A helical protein surface poses an awkward chemical problem: greasy side chains sit a turn away from charged ones, and a binder has to cover the former without stranding the latter away from water. Here the target is a eukaryotic 14-3-3 domain-containing protein, and the binder is a 118-residue nanobody.

Target sequence: MAVVPENLSREQYVYLAKLAEQAKRYEEMVSFMEKLVVGSAAAGSELTVEERNLLSVAYKNVIGSLWAAWRIVLSIEQKEESRVDKDRP

Starting nanobody: QVQLVQSGGGLVQAGGSLRLSCAASVRISGIILMGWYRQAPGKQRELVADISLLGRKNYADSGKGRFTISRDNAKNTVYLQMNRLKPEDTAVYYCHAFSFEEDGRLAWGQGTQVTVSS

Structure prediction before any mutation:
């Protein structure tokens, strides 16, 4: 049985997300920021500019590797579909 | 901005099942986190379940083992399957999304009533 702290403060999740960013552990960074979003939504509060930027950085880095693969597939299939349809990430 | 249109709620007897749907006006491949919250009268809004762009699912203890969240990118829709419903699941259920392209702002659906009779 392992116990993982689930109810950290917003500031603690920000701190952990920044550490994960420095370590280039972007999946962990995403996990910390997702927990922050859940807490913010439950409290009815909005994310700060810093929090939104961290969340965006985390996902862009994770999606970046998936994005590269997705762009290769897209370039083979359908590039004339300008702004119409991007069904797959 | 992202528009979320919910469906699937209603009245059901205890032990029954419901499937909630939340359709997005934009491709959900651009939505980072999508999920469900609920609010009963006199209570704060609480997480029910969410699913990330990466497919990671998260469930609140209140519905764990009974609720399943899923997404269908082709239909731009997220679903919450709720089984073995209890009267304490009675609440307004809200779909929620966080998207890259909306300046990181949270979007909410209009809410759907789920009522579980004993």
């Amino acid at each position: 049985m392992a116990v993982v702290p689930e109810n950290l403060s917003r500031e603690q999740y920000v701190y952990l997300a920044k550490l994960a960013e420095q370590a280039k552990r972007y999946e962990e960074m995403v996990s910390f920021m997702e927990k922050l979003v859940v807490g913010s939504a439950a409290a009815g509060s909005e994310l700060t500019v810093e929090e939104r930027n961290l969340l965006s950085v985390a996902y862009k880095n994770v999606i970046g590797s998936l994005w590269a693969a997705w762009r290769i597939v897209l370039s083979i299939e359908q590039k004339e579909e300008s702004r119409v349809d991007k069904d797959r990430p | 901005q992202v528009q979320l249109v919910q469906s699937g709620g209603g009245l059901v007897q205890a032990g029954g099942s419901l499937r909630l749907s939340c359709a997005a006006s934009v491709r959900i491949s651009g939505i980072i986190l999508m999920g469900w919250y609920r609010q009963a009268p006199g209570k704060q809004r609480e997480l029910v379940a969410d699913i990330s762009l990466l497919g990671r699912k998260n469930y609140a203890d209140s519905g764990k083992g009974r609720f399943t969240i899923s997404r269908d990118n082709a239909k731009n829709t997220v679903y919450l399957q709720m089984n073995r419903l209890k009267p304490e699941d009675t609440a307004v259920y809200y779909c929620h999304a966080f998207s890259f392209e909306e300046d990181g702002r949270l979007a909410w659906g209009q809410g759907t009533q789920v009522t579980v009779s004993s």

Every structure and outcome below is a computed prediction, untested by experiment. Residues are numbered sequentially along each chain, without an antibody numbering scheme. In each round, a script changes the best design so far, called the reference. The first reference is the starting nanobody, which cannot be placed on the target with any confidence.

Round one makes F98V in CDR3, and the predicted effect on binding is an improvement. The nanobody's Val98 only grazes the target's Val37 and Leu55. Such light contact explains little, though removing a bulky ring may let the surrounding surfaces meet. This variant becomes the reference.

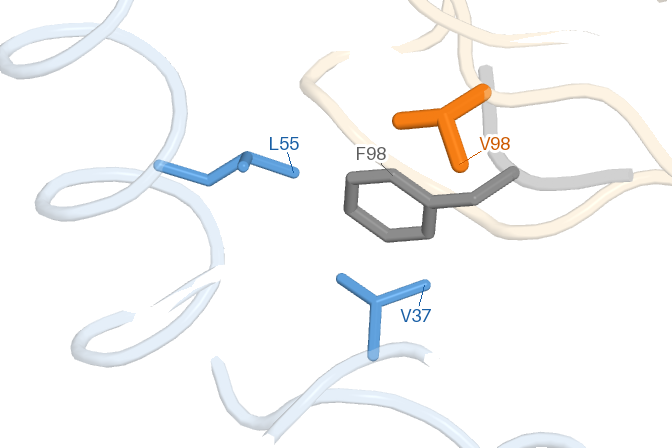
F98V near the target's Val37 and Leu55, with the old side chain in gray, the new one in orange and target residues in blue. The close-ups each come from a single predicted structure, whose polar contacts are dashed; a bond that most other predictions lack is treated as absent in the text.

Round two's S52N+F100L variant is modelled as a stronger binder than the reference. In CDR2, Ser52 only brushes the target's Tyr59, whereas the longer Asn52 rests against it and hydrogen-bonds to the target's Glu34, a natural partner for an amide. In CDR3, Leu100 trades phenylalanine's contacts with the target's Tyr59 and Trp67 for one with Ser56. Either change could be responsible, and both carry forward.

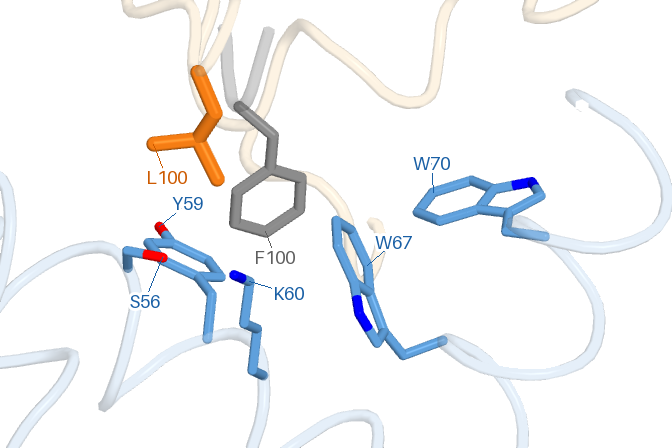
F100L among the target's Ser56, Tyr59 and Trp67.

Round three tries N52R+G104Q, and in a word the prediction is worse, by a wide margin. The nanobody's Arg52 forms a salt bridge with the target's Glu34 but leaves Tyr59, and its neighbor Leu54 loses the target's Val62. In CDR3, Gln104 gives up glycine's faint contact with the target's own Arg52. The salt bridge apparently cannot offset the lost packing or the replaced glycine. The reference stays.

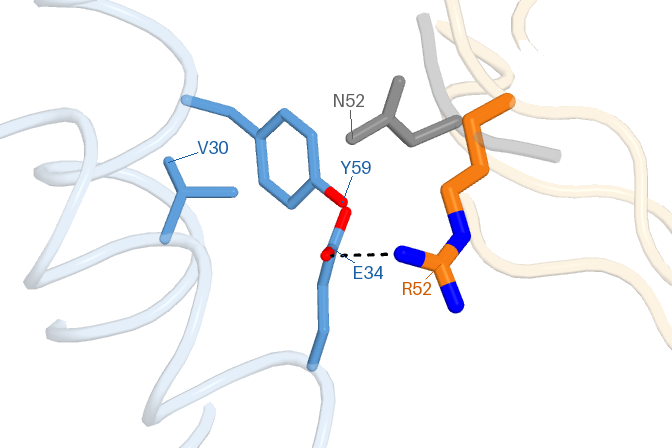
N52R beside the target's Val30, Glu34 and Tyr59.

In round four, E101D+L106M outperforms the reference in predicted binding. Both changes lie in CDR3. Leu106 leans on the target's Leu47, and Met106 keeps that contact while reaching Val37, Ser40 and Ala41. A flexible, unbranched side chain plausibly suits this largely nonpolar patch. Asp101 skims the target's Leu74 and Gln78, where glutamate had no lasting contact. Methionine looks the likelier contributor, but the two are not separated, and both join the reference.

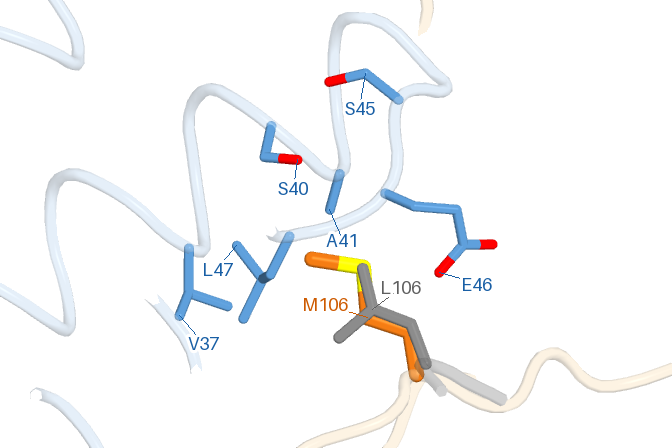
L106M against the target's Val37, Ser40, Ala41 and Leu47.

Round five brings S29F+L33W+N52V+R105D, and the computed effect is a large reduction in binding, with no reliable pose left. In the reference, CDR1's Leu33 lies against the target's Glu34 and Val37, where tryptophan may be too big. Valine at 52 cannot make asparagine's hydrogen bond. Ser29 has no steady partner, and CDR3's Arg105 packs against the target's like-charged Arg52, so aspartate there looks attractive on paper. The blame cannot be assigned, and all four changes are dropped.

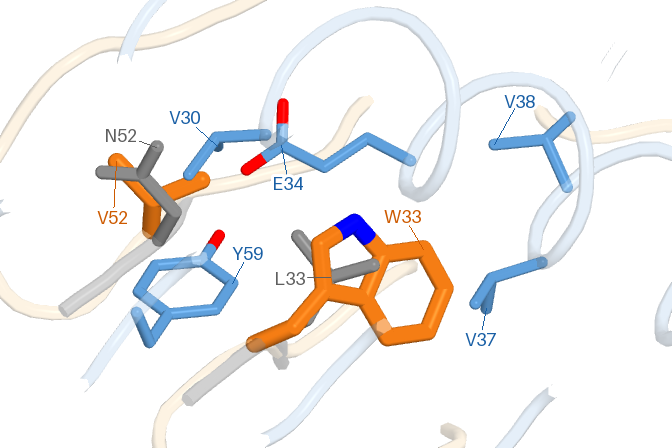
N52V and L33W laid onto the earlier design's pose, near the target's Glu34, Val37 and Tyr59.

Round six's R27K+L100R variant is predicted to bind much like the reference. Position 27 in CDR1 stays clear of the target either way. The nanobody's Leu100, now resting on the target's Ser56 and Trp67, becomes an arginine that merely brushes Ile63. That lost packing seems to cost little, and the reference stands.

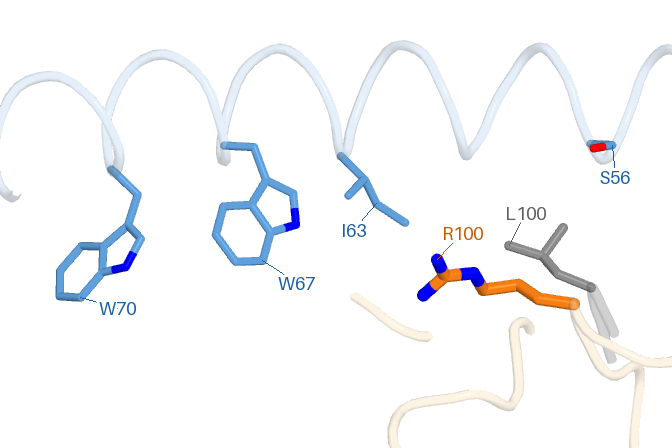
L100R near the target's Ser56, Ile63 and Trp67.

For R27Y+N52D in round seven, the one-word forecast is neutral. The nanobody's Tyr27 finds no partner. Its Asp52 loses the hydrogen bond and the Tyr59 contact, and puts a negative charge beside the target's Glu34. However, the nanobody's Arg56 gains a salt bridge to that glutamate, which may compensate. Neither change is kept.

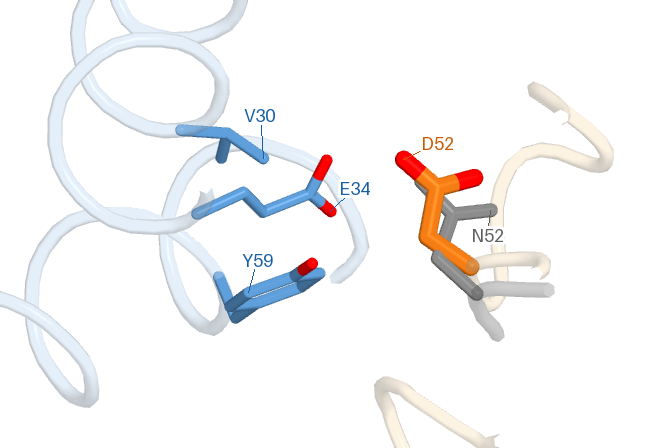
N52D beside the target's Glu34 and Tyr59.

In round eight, L33V+D101L roughly matches the reference in the model. The shorter Val33 only grazes the target's Glu34 and Tyr59, where leucine sits against Glu34 and Val37. The nanobody's Leu101 loses aspartate's faint contacts. The thinner packing carries no evident penalty, which the contacts do not explain, and the reference is unchanged.

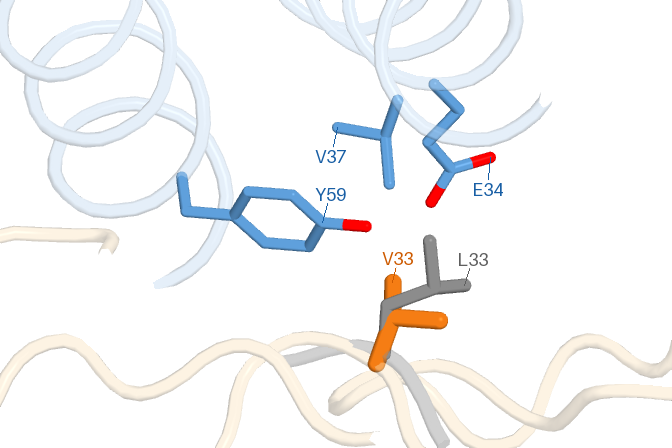
L33V near the target's Glu34, Val37 and Tyr59.

Round nine makes S29N+D103E, with a neutral effect on predicted binding. CDR1's Asn29 reaches the target's Arg71, where serine had no regular contact. CDR3's Glu103 preserves aspartate's backbone hydrogen bond to the target's Arg52, a kind of bond that need not depend on side-chain length. The pair is set aside.

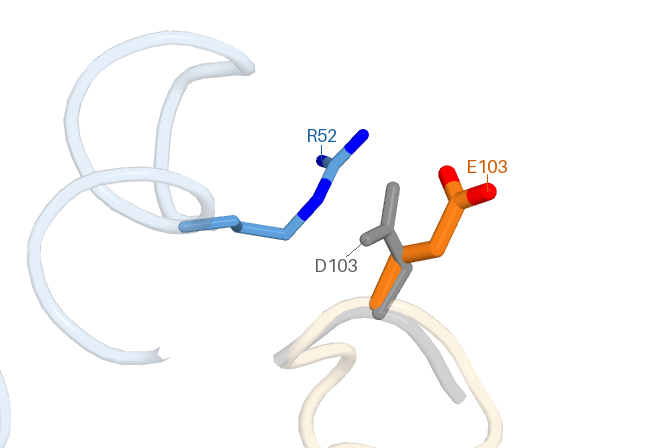
D103E by the target's Arg52, with the old binder laid onto the new pose.

Round ten's V98I+G104N+R105G+M106Y variant, altered only in CDR3, is expected to bind more weakly than the reference. Ile98 settles onto the target's Val37, and Gly105 removes the charge next to its Arg52, but Asn104 loses glycine's light contacts. Tyr106 lies on the target's Glu46 and Leu47, abandoning Val37, Ser40 and Ala41. The nanobody's His96 also leaves Ala41, and its Asp103 loses the bond to Arg52. The whole loop seems to sit less well, so the reference stays.

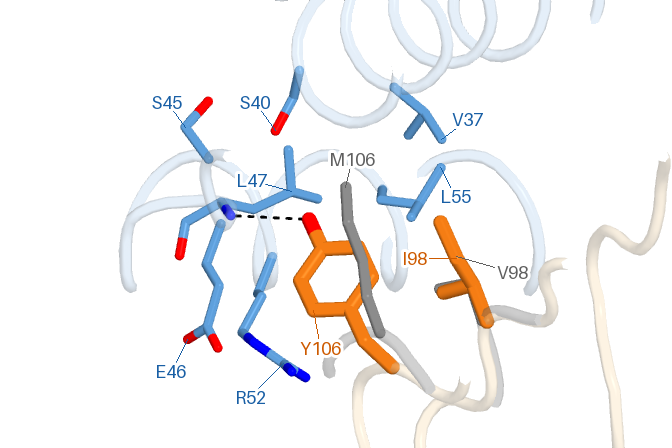
M106Y and V98I near the target's Val37, Ser40, Glu46 and Leu47.

S99D, in round eleven, comes out neutral in the prediction. Neither serine nor aspartate at this CDR3 position keeps contact with the target, so the added charge presumably has little to act on. It is not retained.

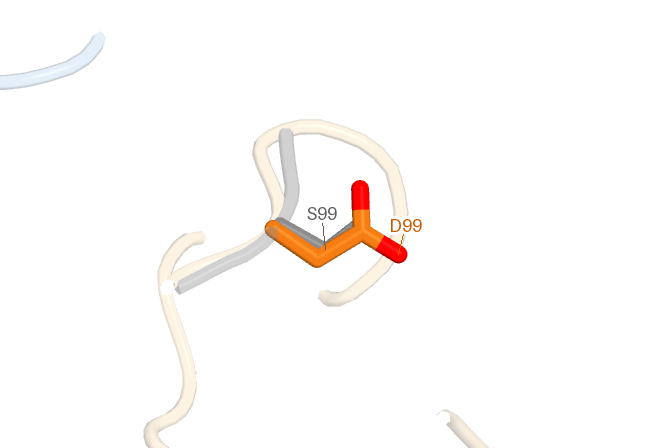
S99D, with no target residue close enough to be drawn.

In round twelve, D50Y+D103Y stands about level with the reference in computed binding. CDR2's Asp50 just touches the target's Val38, while Tyr50 packs against Val38 and Glu34 and hydrogen-bonds to the latter. The nanobody's Tyr103 keeps the backbone bond to the target's Arg52. The richer contacts bring no clear gain, for no obvious reason, and both changes are left behind.

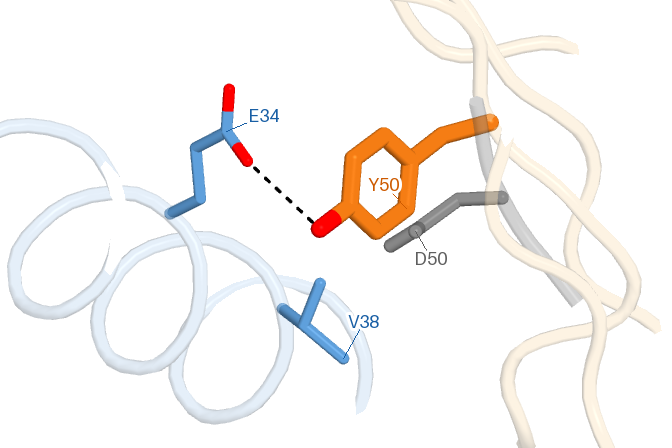
D50Y beside the target's Glu34 and Val38.

Round thirteen makes G30E in CDR1, and its modelled effect is neutral. Glycine brushes the target's Trp70, and glutamate makes no steady contact. So marginal a touch appears dispensable, and the reference holds.

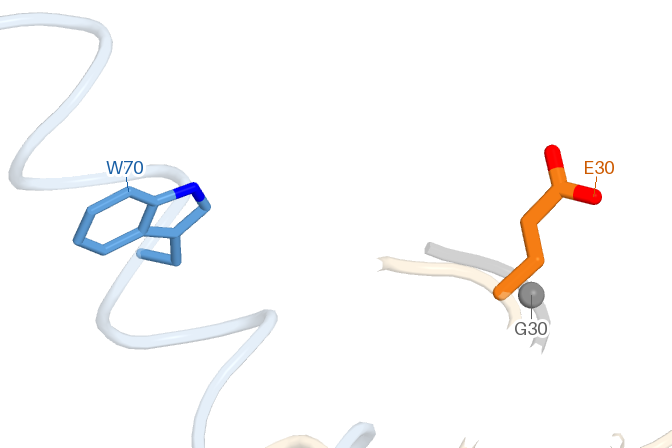
G30E near the target's Trp70.

Round fourteen's S29L+M106I variant is predicted to be a far weaker binder than the reference. The nanobody's Leu29 gains packing and a backbone hydrogen bond with the target's Trp70. But Ile106 keeps only the target's Leu47, losing Val37, Ser40 and Ala41, and the framework's Arg45 loses the target's Ala42. Short, branched isoleucine probably cannot span the patch as methionine does, although Leu29 may share the blame. Both are discarded.

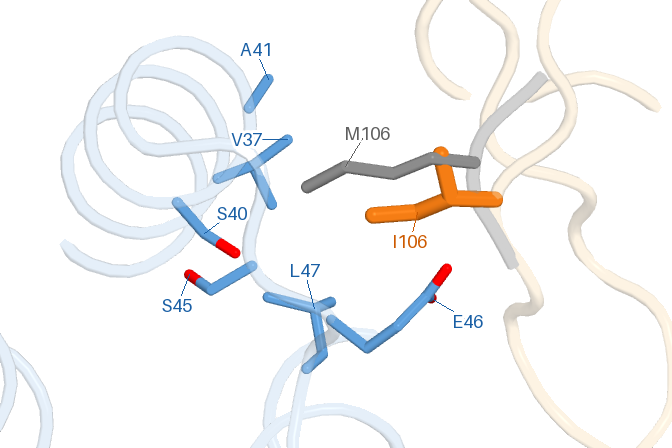
M106I near the target's Val37, Ser40, Ala41 and Leu47.

Round fifteen tries I32M+L53F, and the prediction, in a word, is neutral. CDR1's Met32 keeps isoleucine's packing on the target's Leu55 and Tyr59 and adds a backbone hydrogen bond to Tyr59. CDR2's Phe53 extends leucine's Tyr59 contact to Val62 and Ile63, while the nanobody's Asn52 loses Tyr59. Gains and losses may cancel, and the reference remains.

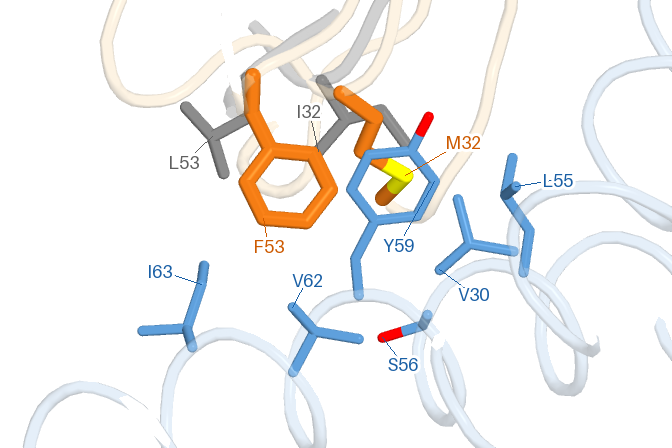
I32M and L53F around the target's Leu55, Tyr59, Val62 and Ile63.

In round sixteen, I28L+G30S+I32N+E102D outperforms the reference in predicted binding. The nanobody's positions 28 and 102 have no steady contact before or after, and Ser30 loses glycine's brush with the target's Trp70. Asn32 gives up the target's Leu55 but still packs on Tyr59 and gains a backbone hydrogen bond to it. The nanobody's Leu100 picks up Leu55, and its Met106 gains packing and a backbone bond with the target's Glu46 while leaving Val37. The nanobody's Arg45 and Asn52 lose Ala42 and Tyr59, respectively. Met32 made a Tyr59 bond without an overall gain, so a broader resettling may be what helps. All four changes carry forward.

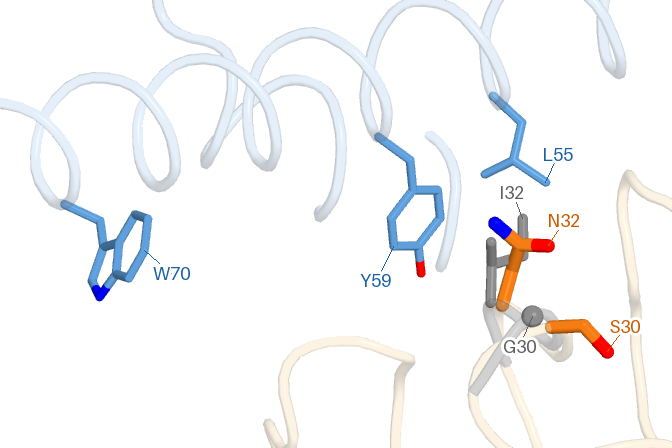
I32N and G30S near the target's Leu55, Tyr59 and Trp70.

That makes the best design I28L+G30S+I32N+S52N+F98V+F100L+E101D+E102D+L106M. It is predicted to bind far better than the start, with a confidently modelled interface.

Final nanobody: QVQLVQSGGGLVQAGGSLRLSCAASVRLSSINLMGWYRQAPGKQRELVADINLLGRKNYADSGKGRFTISRDNAKNTVYLQMNRLKPEDTAVYYCHAVSLDDDGRMAWGQGTQVTVSS

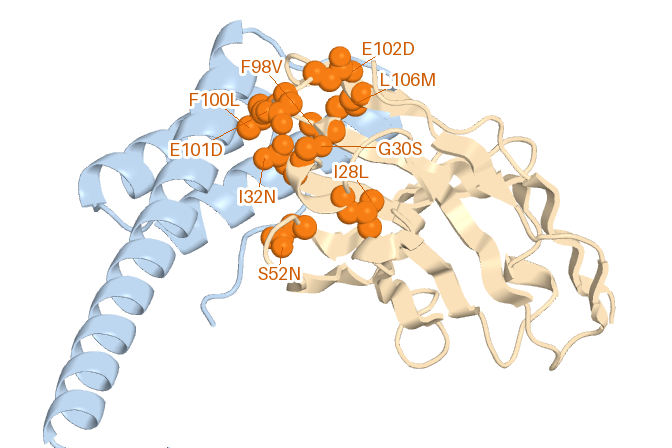
The final complex, with the target in pale blue, the binder in pale orange and side chains that differ from the start as orange spheres.

So what does this target want? The predictions favor nonpolar cover for its stretch from Val37 to Leu47. The nanobody's Met106 spans Ser40, Ala41, Glu46 and Leu47, flanked by His96 and the framework's Tyr37, Leu47 and Trp108 around the target's Val38, Ala41 and Ala42. Position 106 appears to need a long, flexible side chain, and 98 does better with valine than phenylalanine.

Along the target's helix from Arg52 to Val62, the favored design packs the nanobody's Leu53, Leu54 and Leu100, with Asn32 against Tyr59. The target's Glu34 gets a hydrogen bond from the nanobody's Asn52 and packing from its Leu33, though aspartate and valine, respectively, seem tolerated.

The predictions argue against isoleucine or tyrosine at the nanobody's position 106, arginine or valine at 52, tryptophan at 33 and replacing Gly104, with the caveat that each appears only alongside other changes. They also warn against trusting one attractive contact, since a new salt bridge or hydrogen bond can accompany much weaker predicted binding when packing is lost elsewhere.